# Designing a minibinder for a YkgJ family cysteine cluster protein

The target was a YkgJ family cysteine cluster protein from a Planctomycetota bacterium, possibly a single domain of it.

Target sequence: MNAPSPWFAAGLKFTCTQCGNCCTGAAGFTWLSEDEADALAAHLGLDGEAFRMRYTRLVWRDGQQKRTLIEKPGGDCVFFARGTGCTVYGQRPKQCRTWPFWGRIVASREDWHDSARECPGMNRGALHAADHIARTAADDGL

Starting 63-residue minibinder: RAKIPYEFKSPRDQRIDRKFRAALYTLLTLIEEAEKAGDARRAKLYEDAYLEVRELYMEFDAQ

A model of the two together, with the target as the first chain:
């Protein structure tokens, strides 16, 4: 049995405009692997445990402990700064780095277009090939 | 949005969550200000308070 071609077989355009919409707004989880926490700590010149203590918290979900970044009171990511955007852009966790090519976003044309309403870089810029999109979606950090 | 939304059980839970986020962030800024001023004693006191609030937030989130 052959799998059908994905709806994005011709590829999808995307370029990050650093608009800040990913990093701001209502409260949410930004999942962080331990390797990503170590990379962020090193980037900031912090001890790994000091970084984890100050910038992350642990969340218990279905018997699984997960690490997330803390947020400012309004829900903005702790590493978002007005006028700059993400202050750790080059060290973004996989969840942020793979946007918008998440499994749930590329699942259908409708899901893609819904997200594009909030992300001005979608449907613009560089063309990403379908096989790259599929591989990225399979390892999106969610 | 590149964040996974919180799903709150009630508006009350959403309001409490905002209070925890505010408390943690306030204490974080106090730690950083004390360290910038070279006041290691005060920074440690704020860090101890921060860790207590962080634990309470994790317990709140787990319920």
């Amino acid at each position: 049995m052959n799998a059908p071609s994905p709806w994005f077989a011709a590829g999808l355009k995307f370029t990050c405009t650093q608009c800040g919409n990913c990093c701001t707004g209502a409260a949410g989880f930004t999942w962080l692997s331990e390797d990503e926490a170590d990379a962020l700590a090193a980037h900031l010149g912090l001890d790994g445990e000091a970084f984890r203590m100050r910038y992350t918290r642990l969340v218990w979900r279905d018997g699984q402990q997960k690490r997330t970044l803390i947020e400012k009171p309004g829900g903005d990511c702790v590493f978002f700064a007005r006028g700059t955007g993400c202050t750790v852009y080059g060290q973004r966790p996989k969840q942020c780095r793979t946007w918008p090519f998440w499994g749930r976003i590329v699942a259908s044309r409708e899901d893609w277009h819904d997200s594009a309403r909030e992300c001005p870089g979608m449907n613009r810029g560089a063309l990403h090939a379908a096989d790259h999109i599929a591989r990225t979606a399979a390892d999106d950090g969610l | 949005r590149a964040k996974i939304p919180y799903e709150f059980k009630s508006p009350r839970d959403q309001r409490i969550d905002r209070k925890f986020r505010a408390a943690l962030y306030t204490l974080l800024t106090l730690i950083e200000e004390a360290e910038k001023a070279g006041d290691a004693r005060r920074a440690k006191l704020y860090e101890d308070a921060y860790l207590e609030v962080r634990e309470l937030y994790m317990e709140f989130d787990a319920q």

The site had two parts. Target residues including Cys22, Phe29, Trp99 and Trp102 received the binder's N-terminal loop, while the target's Met53–Arg61 stretch and Lys72–Val78 loop faced its two helices.

All structures and binding outcomes here were computed, not measured. Substitutions always refer to the binder. Each variant was compared with the parent sequence, the best design so far, and replaced it only by ranking higher.

## E52R and M58F

In the binder's second helix, Glu52 had no steady target contact and Met58 rested on target Leu58. The variant ranked higher and became the parent sequence. Phe58 reached target Val59 as well, suggesting that a broad ring suited this nonpolar strand, although Arg52 could have contributed without touching the target.

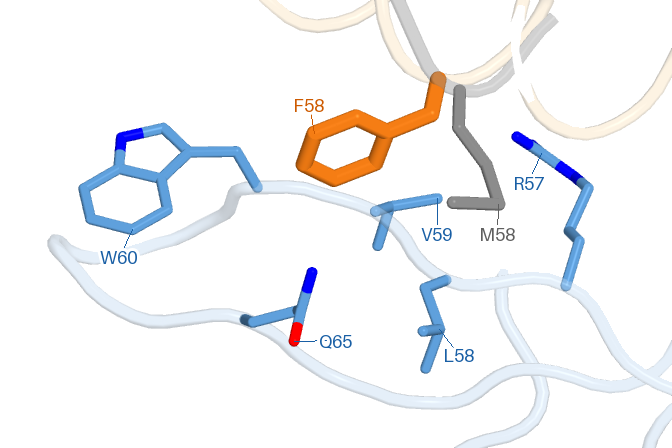
M58F beside target Leu58 and Val59, with the old side chain gray, the new one orange and target residues blue. In every panel, a dashed line is a polar contact in that particular model; a bond that most other predictions lack is treated as absent in the text.

## A2G and R54H

Binder Ala2 nestled against target Cys22, Trp99 and Trp102. Binder Arg54 hydrogen-bonded to the target backbone at Met53 and Thr56, close to the like-charged Arg67. The ranking hardly moved. Gly2 lost its packing, while His54 kept the Met53 bond and met target Arg57, so a loss and a gain may have cancelled.

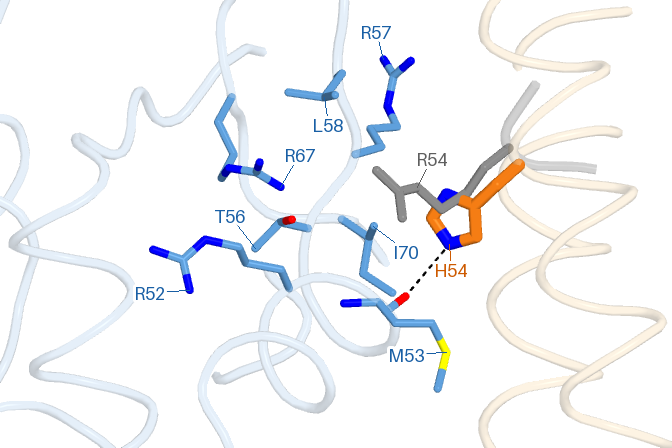
R54H with target Met53, Thr56, Arg57 and Arg67.

## E47S and R54Y

Binder Glu47 touched target Met53 and formed a salt bridge with target Arg54, while binder Arg54 bonded to the target backbone. This pair was predicted to impair binding severely. Ser47 lost contact, and Tyr54 lay against target Arg57 without those backbone bonds. Either loss could have mattered.

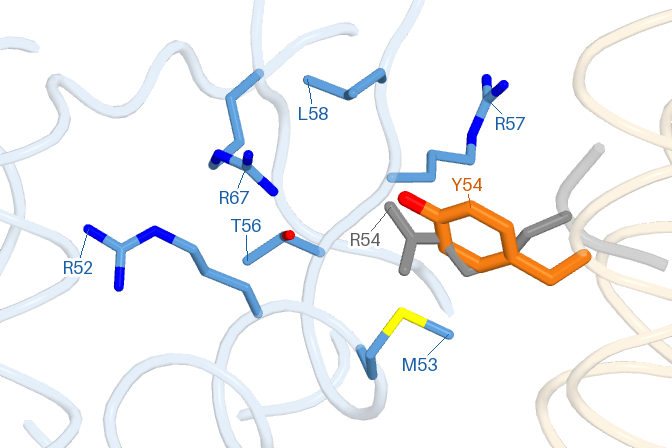
R54Y with target Met53, Thr56 and Arg57.

## A2F and F58Y

Binder Ala2 sat beside target Trp99 and Trp102, and binder Phe58 covered target Leu58 and Val59. The variant scored far below the parent sequence. Both Phe2 and neighboring Ile4 lost target Trp102, hinting that the ring crowded the loop. Tyr58 also shifted toward target Arg57, leaving the cause uncertain.

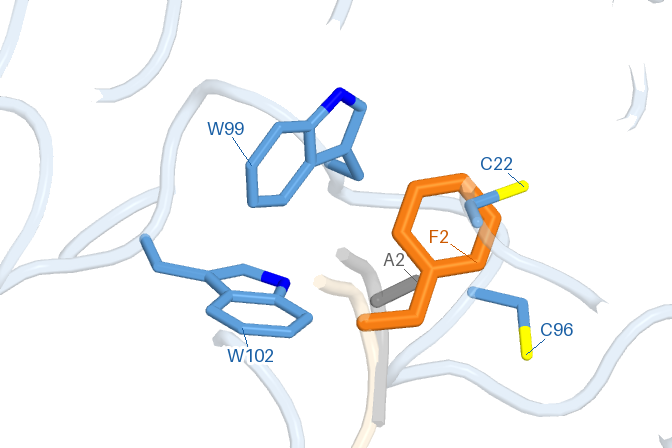
A2F with target Cys22, Trp99 and Trp102.

## Y25H and E47D

Tyr25, in the binder's first helix, lay across target Lys72, Pro73 and Val78. Binder Glu47 contacted target Met53 and Arg54. Shortening both was predicted to destabilize the complex. Asp47 kept the salt bridge but left Met53, and His25 missed Val78, so reduced nonpolar contact was a plausible cause.

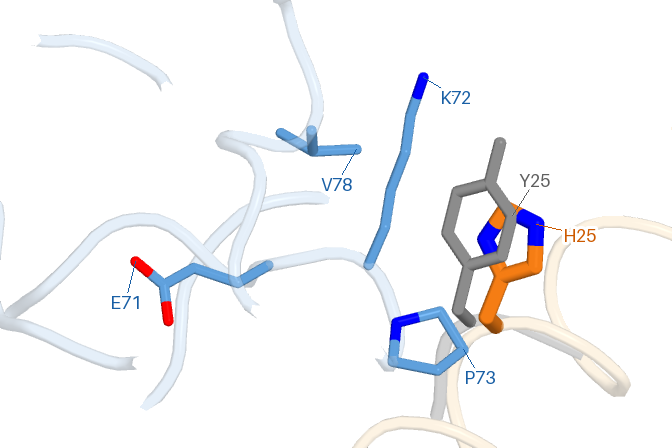
Y25H with target Lys72, Pro73 and Val78.

## Y25E and L28V

Binder Tyr25 covered the target's Pro73 loop, and binder Leu28 leaned on target Arg54 and Tyr55. The variant ranked much lower. Glu25 retained only Pro73, Val28 lost contact, and binder Glu32 lost its bond to target Tyr55. This helix face apparently needed bulk to reach the target.

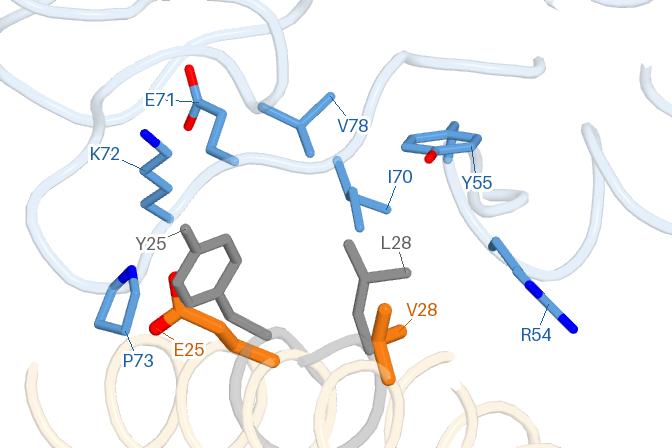
Y25E and L28V with target Arg54, Tyr55, Pro73 and Val78.

## Y50I and R54H

Binder Tyr50 lay on target Met53 and Arg54, bonding to the latter's backbone, while binder Arg54 sat near target Arg67. The substitutions were predicted to improve binding and were carried forward. Ile50 touched only Met53. His54 kept its Met53 backbone bond and fitted against Met53 and Arg57, probably with less charge repulsion. R54H had brought no gain alongside A2G, so its partner may have mattered.

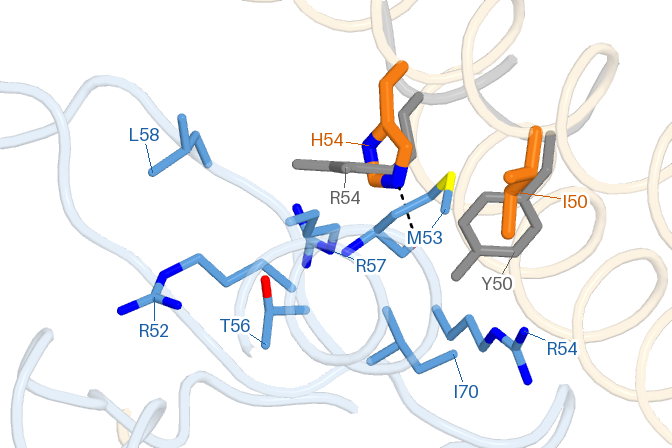
R54H and Y50I with target Met53, Arg54 and Arg57.

## E35D and H54F

Binder Glu35 paired with target Arg54, and binder His54 bonded to the target's Met53 backbone. The result scored below the parent sequence. Asp35 preserved the salt bridge. Phe54 added contact with target Thr56, but its side chain could not donate a hydrogen bond, a likely cost.

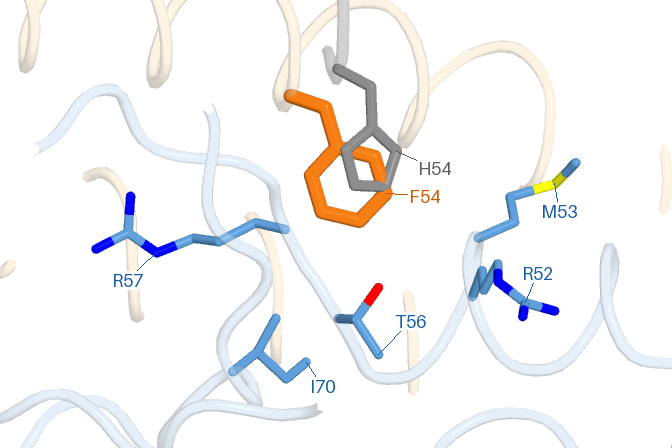
H54F with target Met53, Thr56 and Arg57.

## A43L and Y57S

Binder Ala43 made no steady contact, whereas binder Tyr57 bonded to target Arg57 and touched Val59. This variant ranked higher, becoming the parent sequence. Leu43 and Ser57 only grazed target Arg54 and Arg57, respectively. However, binder Phe58 gained packing on target Leu58 and Val59, and binder Ala62 on Trp60. Removing the tyrosine may have let the helix end settle closer.

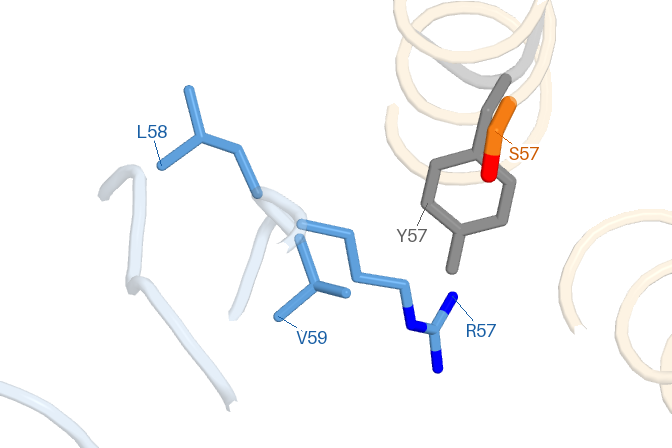
Y57S with target Arg57, Leu58 and Val59.

## L24V and H54T

Binder Leu24 rested on target Arg57, and binder His54 engaged both Arg57 and Met53. Predicted binding weakened. Val24 moved to target Ile70, Thr54 lost Met53 and its backbone bond, and binder Tyr6 shed several contacts. Threonine was perhaps too short to replace histidine.

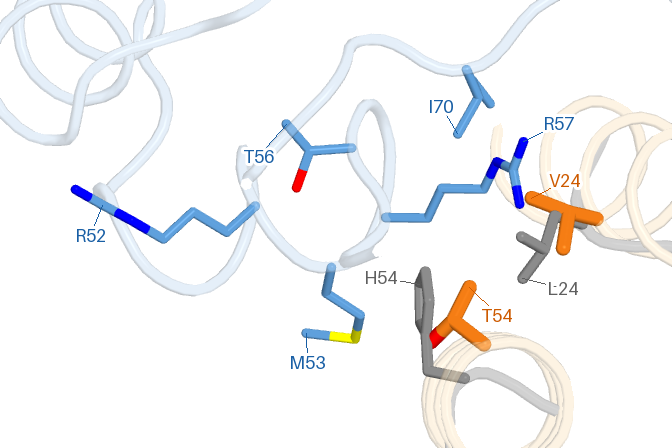
H54T and L24V with target Met53, Arg57 and Ile70.

## D17T and R21M

Binder Asp17 formed a salt bridge with target Arg57, which also lay against the like-charged binder Arg21. The variant scored level with the parent sequence. Thr17 merely brushed Arg57, while Met21 contacted target Arg57 and Glu71. Removing an attraction and a repulsion together may have balanced out.

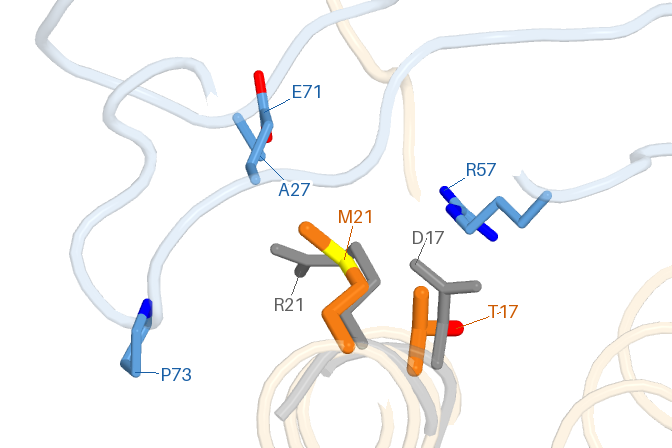
R21M and D17T with target Arg57 and Glu71.

## L28H and E47R

Binder Leu28 touched target Arg54, Tyr55 and Ile70, and binder Glu47 paired with that same arginine. Predicted binding was essentially unchanged. Arg47 lost the salt bridge but kept target Met53. His28 bonded to the target's Arg54 backbone and reached Val78, possibly compensating.

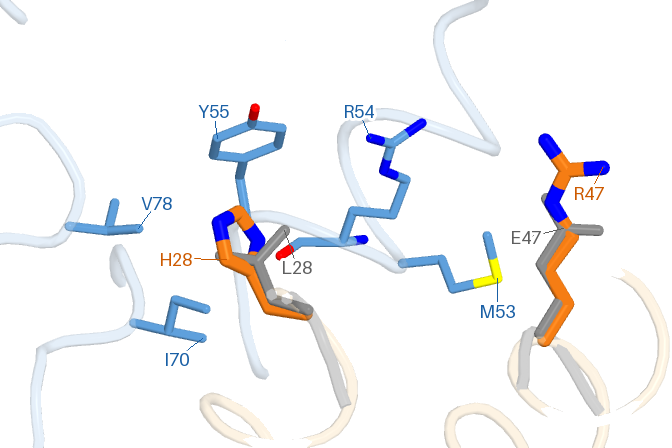
L28H and E47R with target Met53, Arg54, Tyr55 and Val78.

## K3R and F58Y

Binder Lys3 bonded to the target backbone at Ala26 and Gly75 and paired with Glu71. Binder Phe58 covered target Leu58, Val59, Trp60 and Gln65. The ranking held steady. Arg3 traded the salt bridge for backbone bonds to target Cys22 and Thr24, and Tyr58 traded Trp60 for a bond to Gln65. Tolerance of tyrosine here pointed toward A2F in the earlier drop, although the parent sequence had since changed.

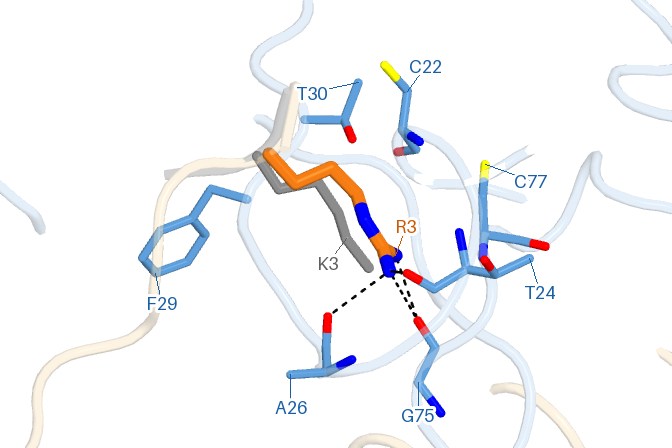
K3R with target Cys22, Thr24, Ala26 and Gly75.

## R21Q and L28I

Binder Arg21 lay against target Arg57, and binder Leu28 against target Arg54, Tyr55 and Ile70. The variant ranked lower. Gln21 removed the repulsion and bonded to the target's Glu71 backbone, but Ile28 lost Tyr55. Like valine, isoleucine branches near the backbone, which may have fitted poorly here.

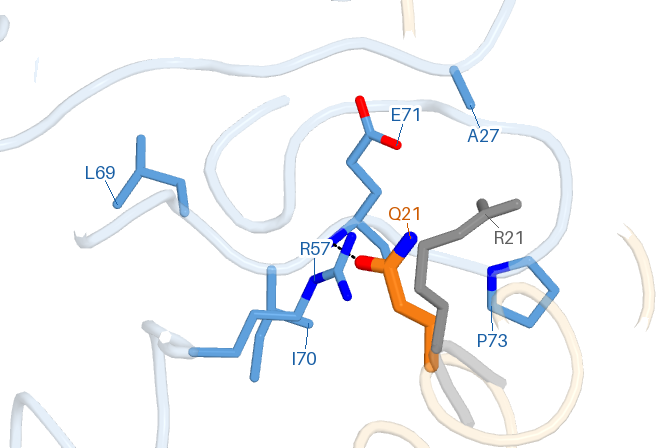
R21Q with target Arg57 and Glu71.

## E47S and A62S

Binder Glu47 contacted target Met53 and Arg54, and binder Ala62 touched target Trp60. The score stayed about the same. Both serines kept the packing, and the salt bridge appeared dispensable. That made R54Y the likelier cause of the earlier drop involving E47S.

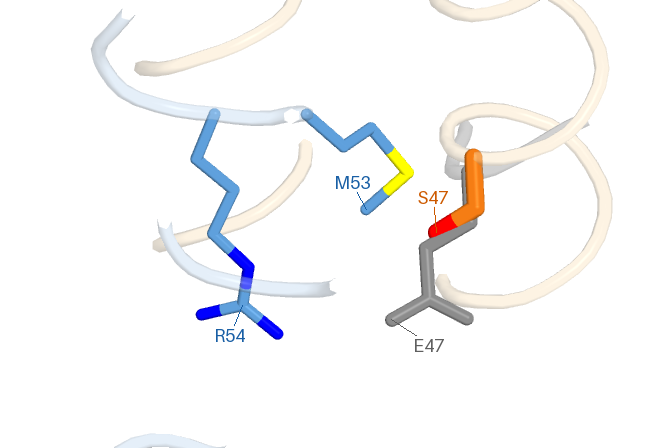
E47S with target Met53 and Arg54.

## R1F and H54T

Binder Arg1 bonded to the target backbone at Thr24 and Ala26, as binder His54 did at Met53. The pair was predicted to destabilize the complex. Phe1 found new packing around target Cys22, Trp99 and Glu118, while Thr54 again lost Met53. The added surface apparently did not repay the lost hydrogen bonds.

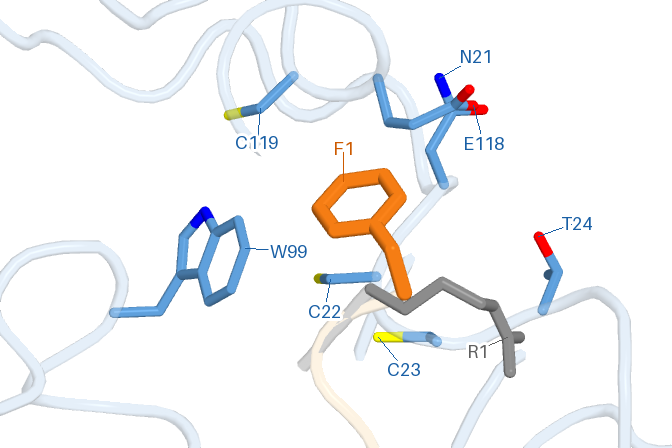
R1F with target Cys22, Thr24, Trp99 and Glu118.

## L28F and E32Y

Binder Leu28 touched target Arg54, Tyr55 and Ile70, and binder Glu32 hydrogen-bonded to Tyr55. The variant ranked alongside the parent sequence. Phe28 kept its neighbors and took over target Val78 from binder Tyr25, while Tyr32 made no steady contact. Position 28 evidently had room for a ring.

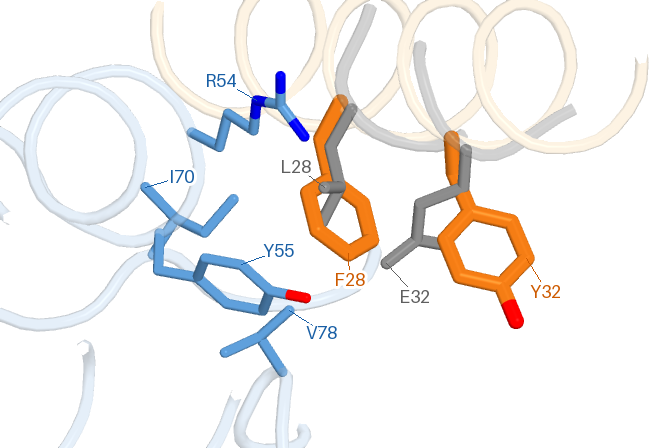
L28F and E32Y with target Tyr55, Ile70 and Val78.

## I50Y and H54R

Binder Ile50 and His54 both rested on target Met53, with histidine also bonding to its backbone. Restoring the starting residues was predicted to impair binding greatly. Tyr50 regained its contacts with target Arg54, but binder Arg54 bonded to target Arg52 instead of Met53 and again approached Arg67. The reversal supported the isoleucine–histidine pair without separating their contributions.

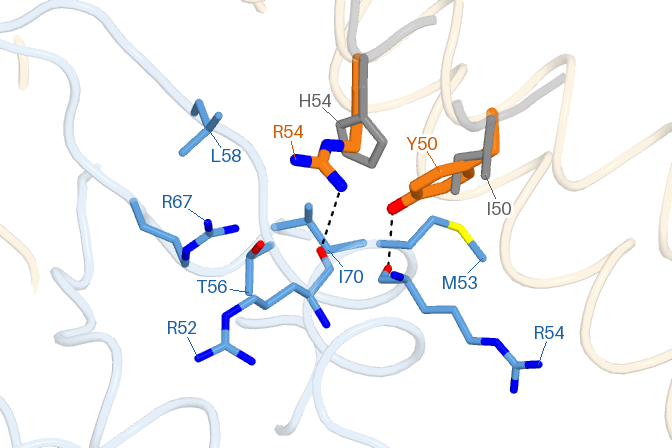
H54R and I50Y with target Arg52, Met53, Arg54 and Arg67.

## The final design

The best design carried A43L, Y50I, E52R, R54H, Y57S and M58F. It ranked far above the start, with a confidently predicted interface.

Final sequence: RAKIPYEFKSPRDQRIDRKFRAALYTLLTLIEEAEKAGDARRLKLYEDAILRVHELSFEFDAQ

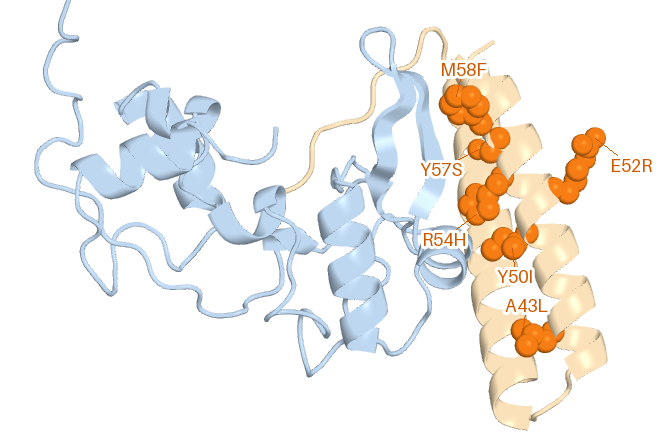
The final complex, with the target pale blue, the binder pale orange and side chains differing from the start as orange spheres.

## What this target wants from a binder

Because substitutions came in pairs, these preferences remained inferences. In the binder's loop, the predictions favored a small residue at position 2, basic hydrogen-bond donors at 1 and 3, and retained Ile4 and Tyr6 against target Phe29. On the first helix, they favored tyrosine at 25 and a residue at 28 able to reach target Tyr55, such as leucine, histidine or phenylalanine.

On the second helix, they favored Ile50 with His54 at target Met53, a small residue at 57 (tested with Leu43), and an aromatic ring at 58 over target Leu58 and Val59. The salt bridges from binder positions 17 and 47 seemed negotiable.

The predictions disfavored variants with phenylalanine at binder position 1 or 2, smaller residues at 25, valine or isoleucine at 28, or a residue at 54 that lost the hydrogen bond to the target's Met53 backbone.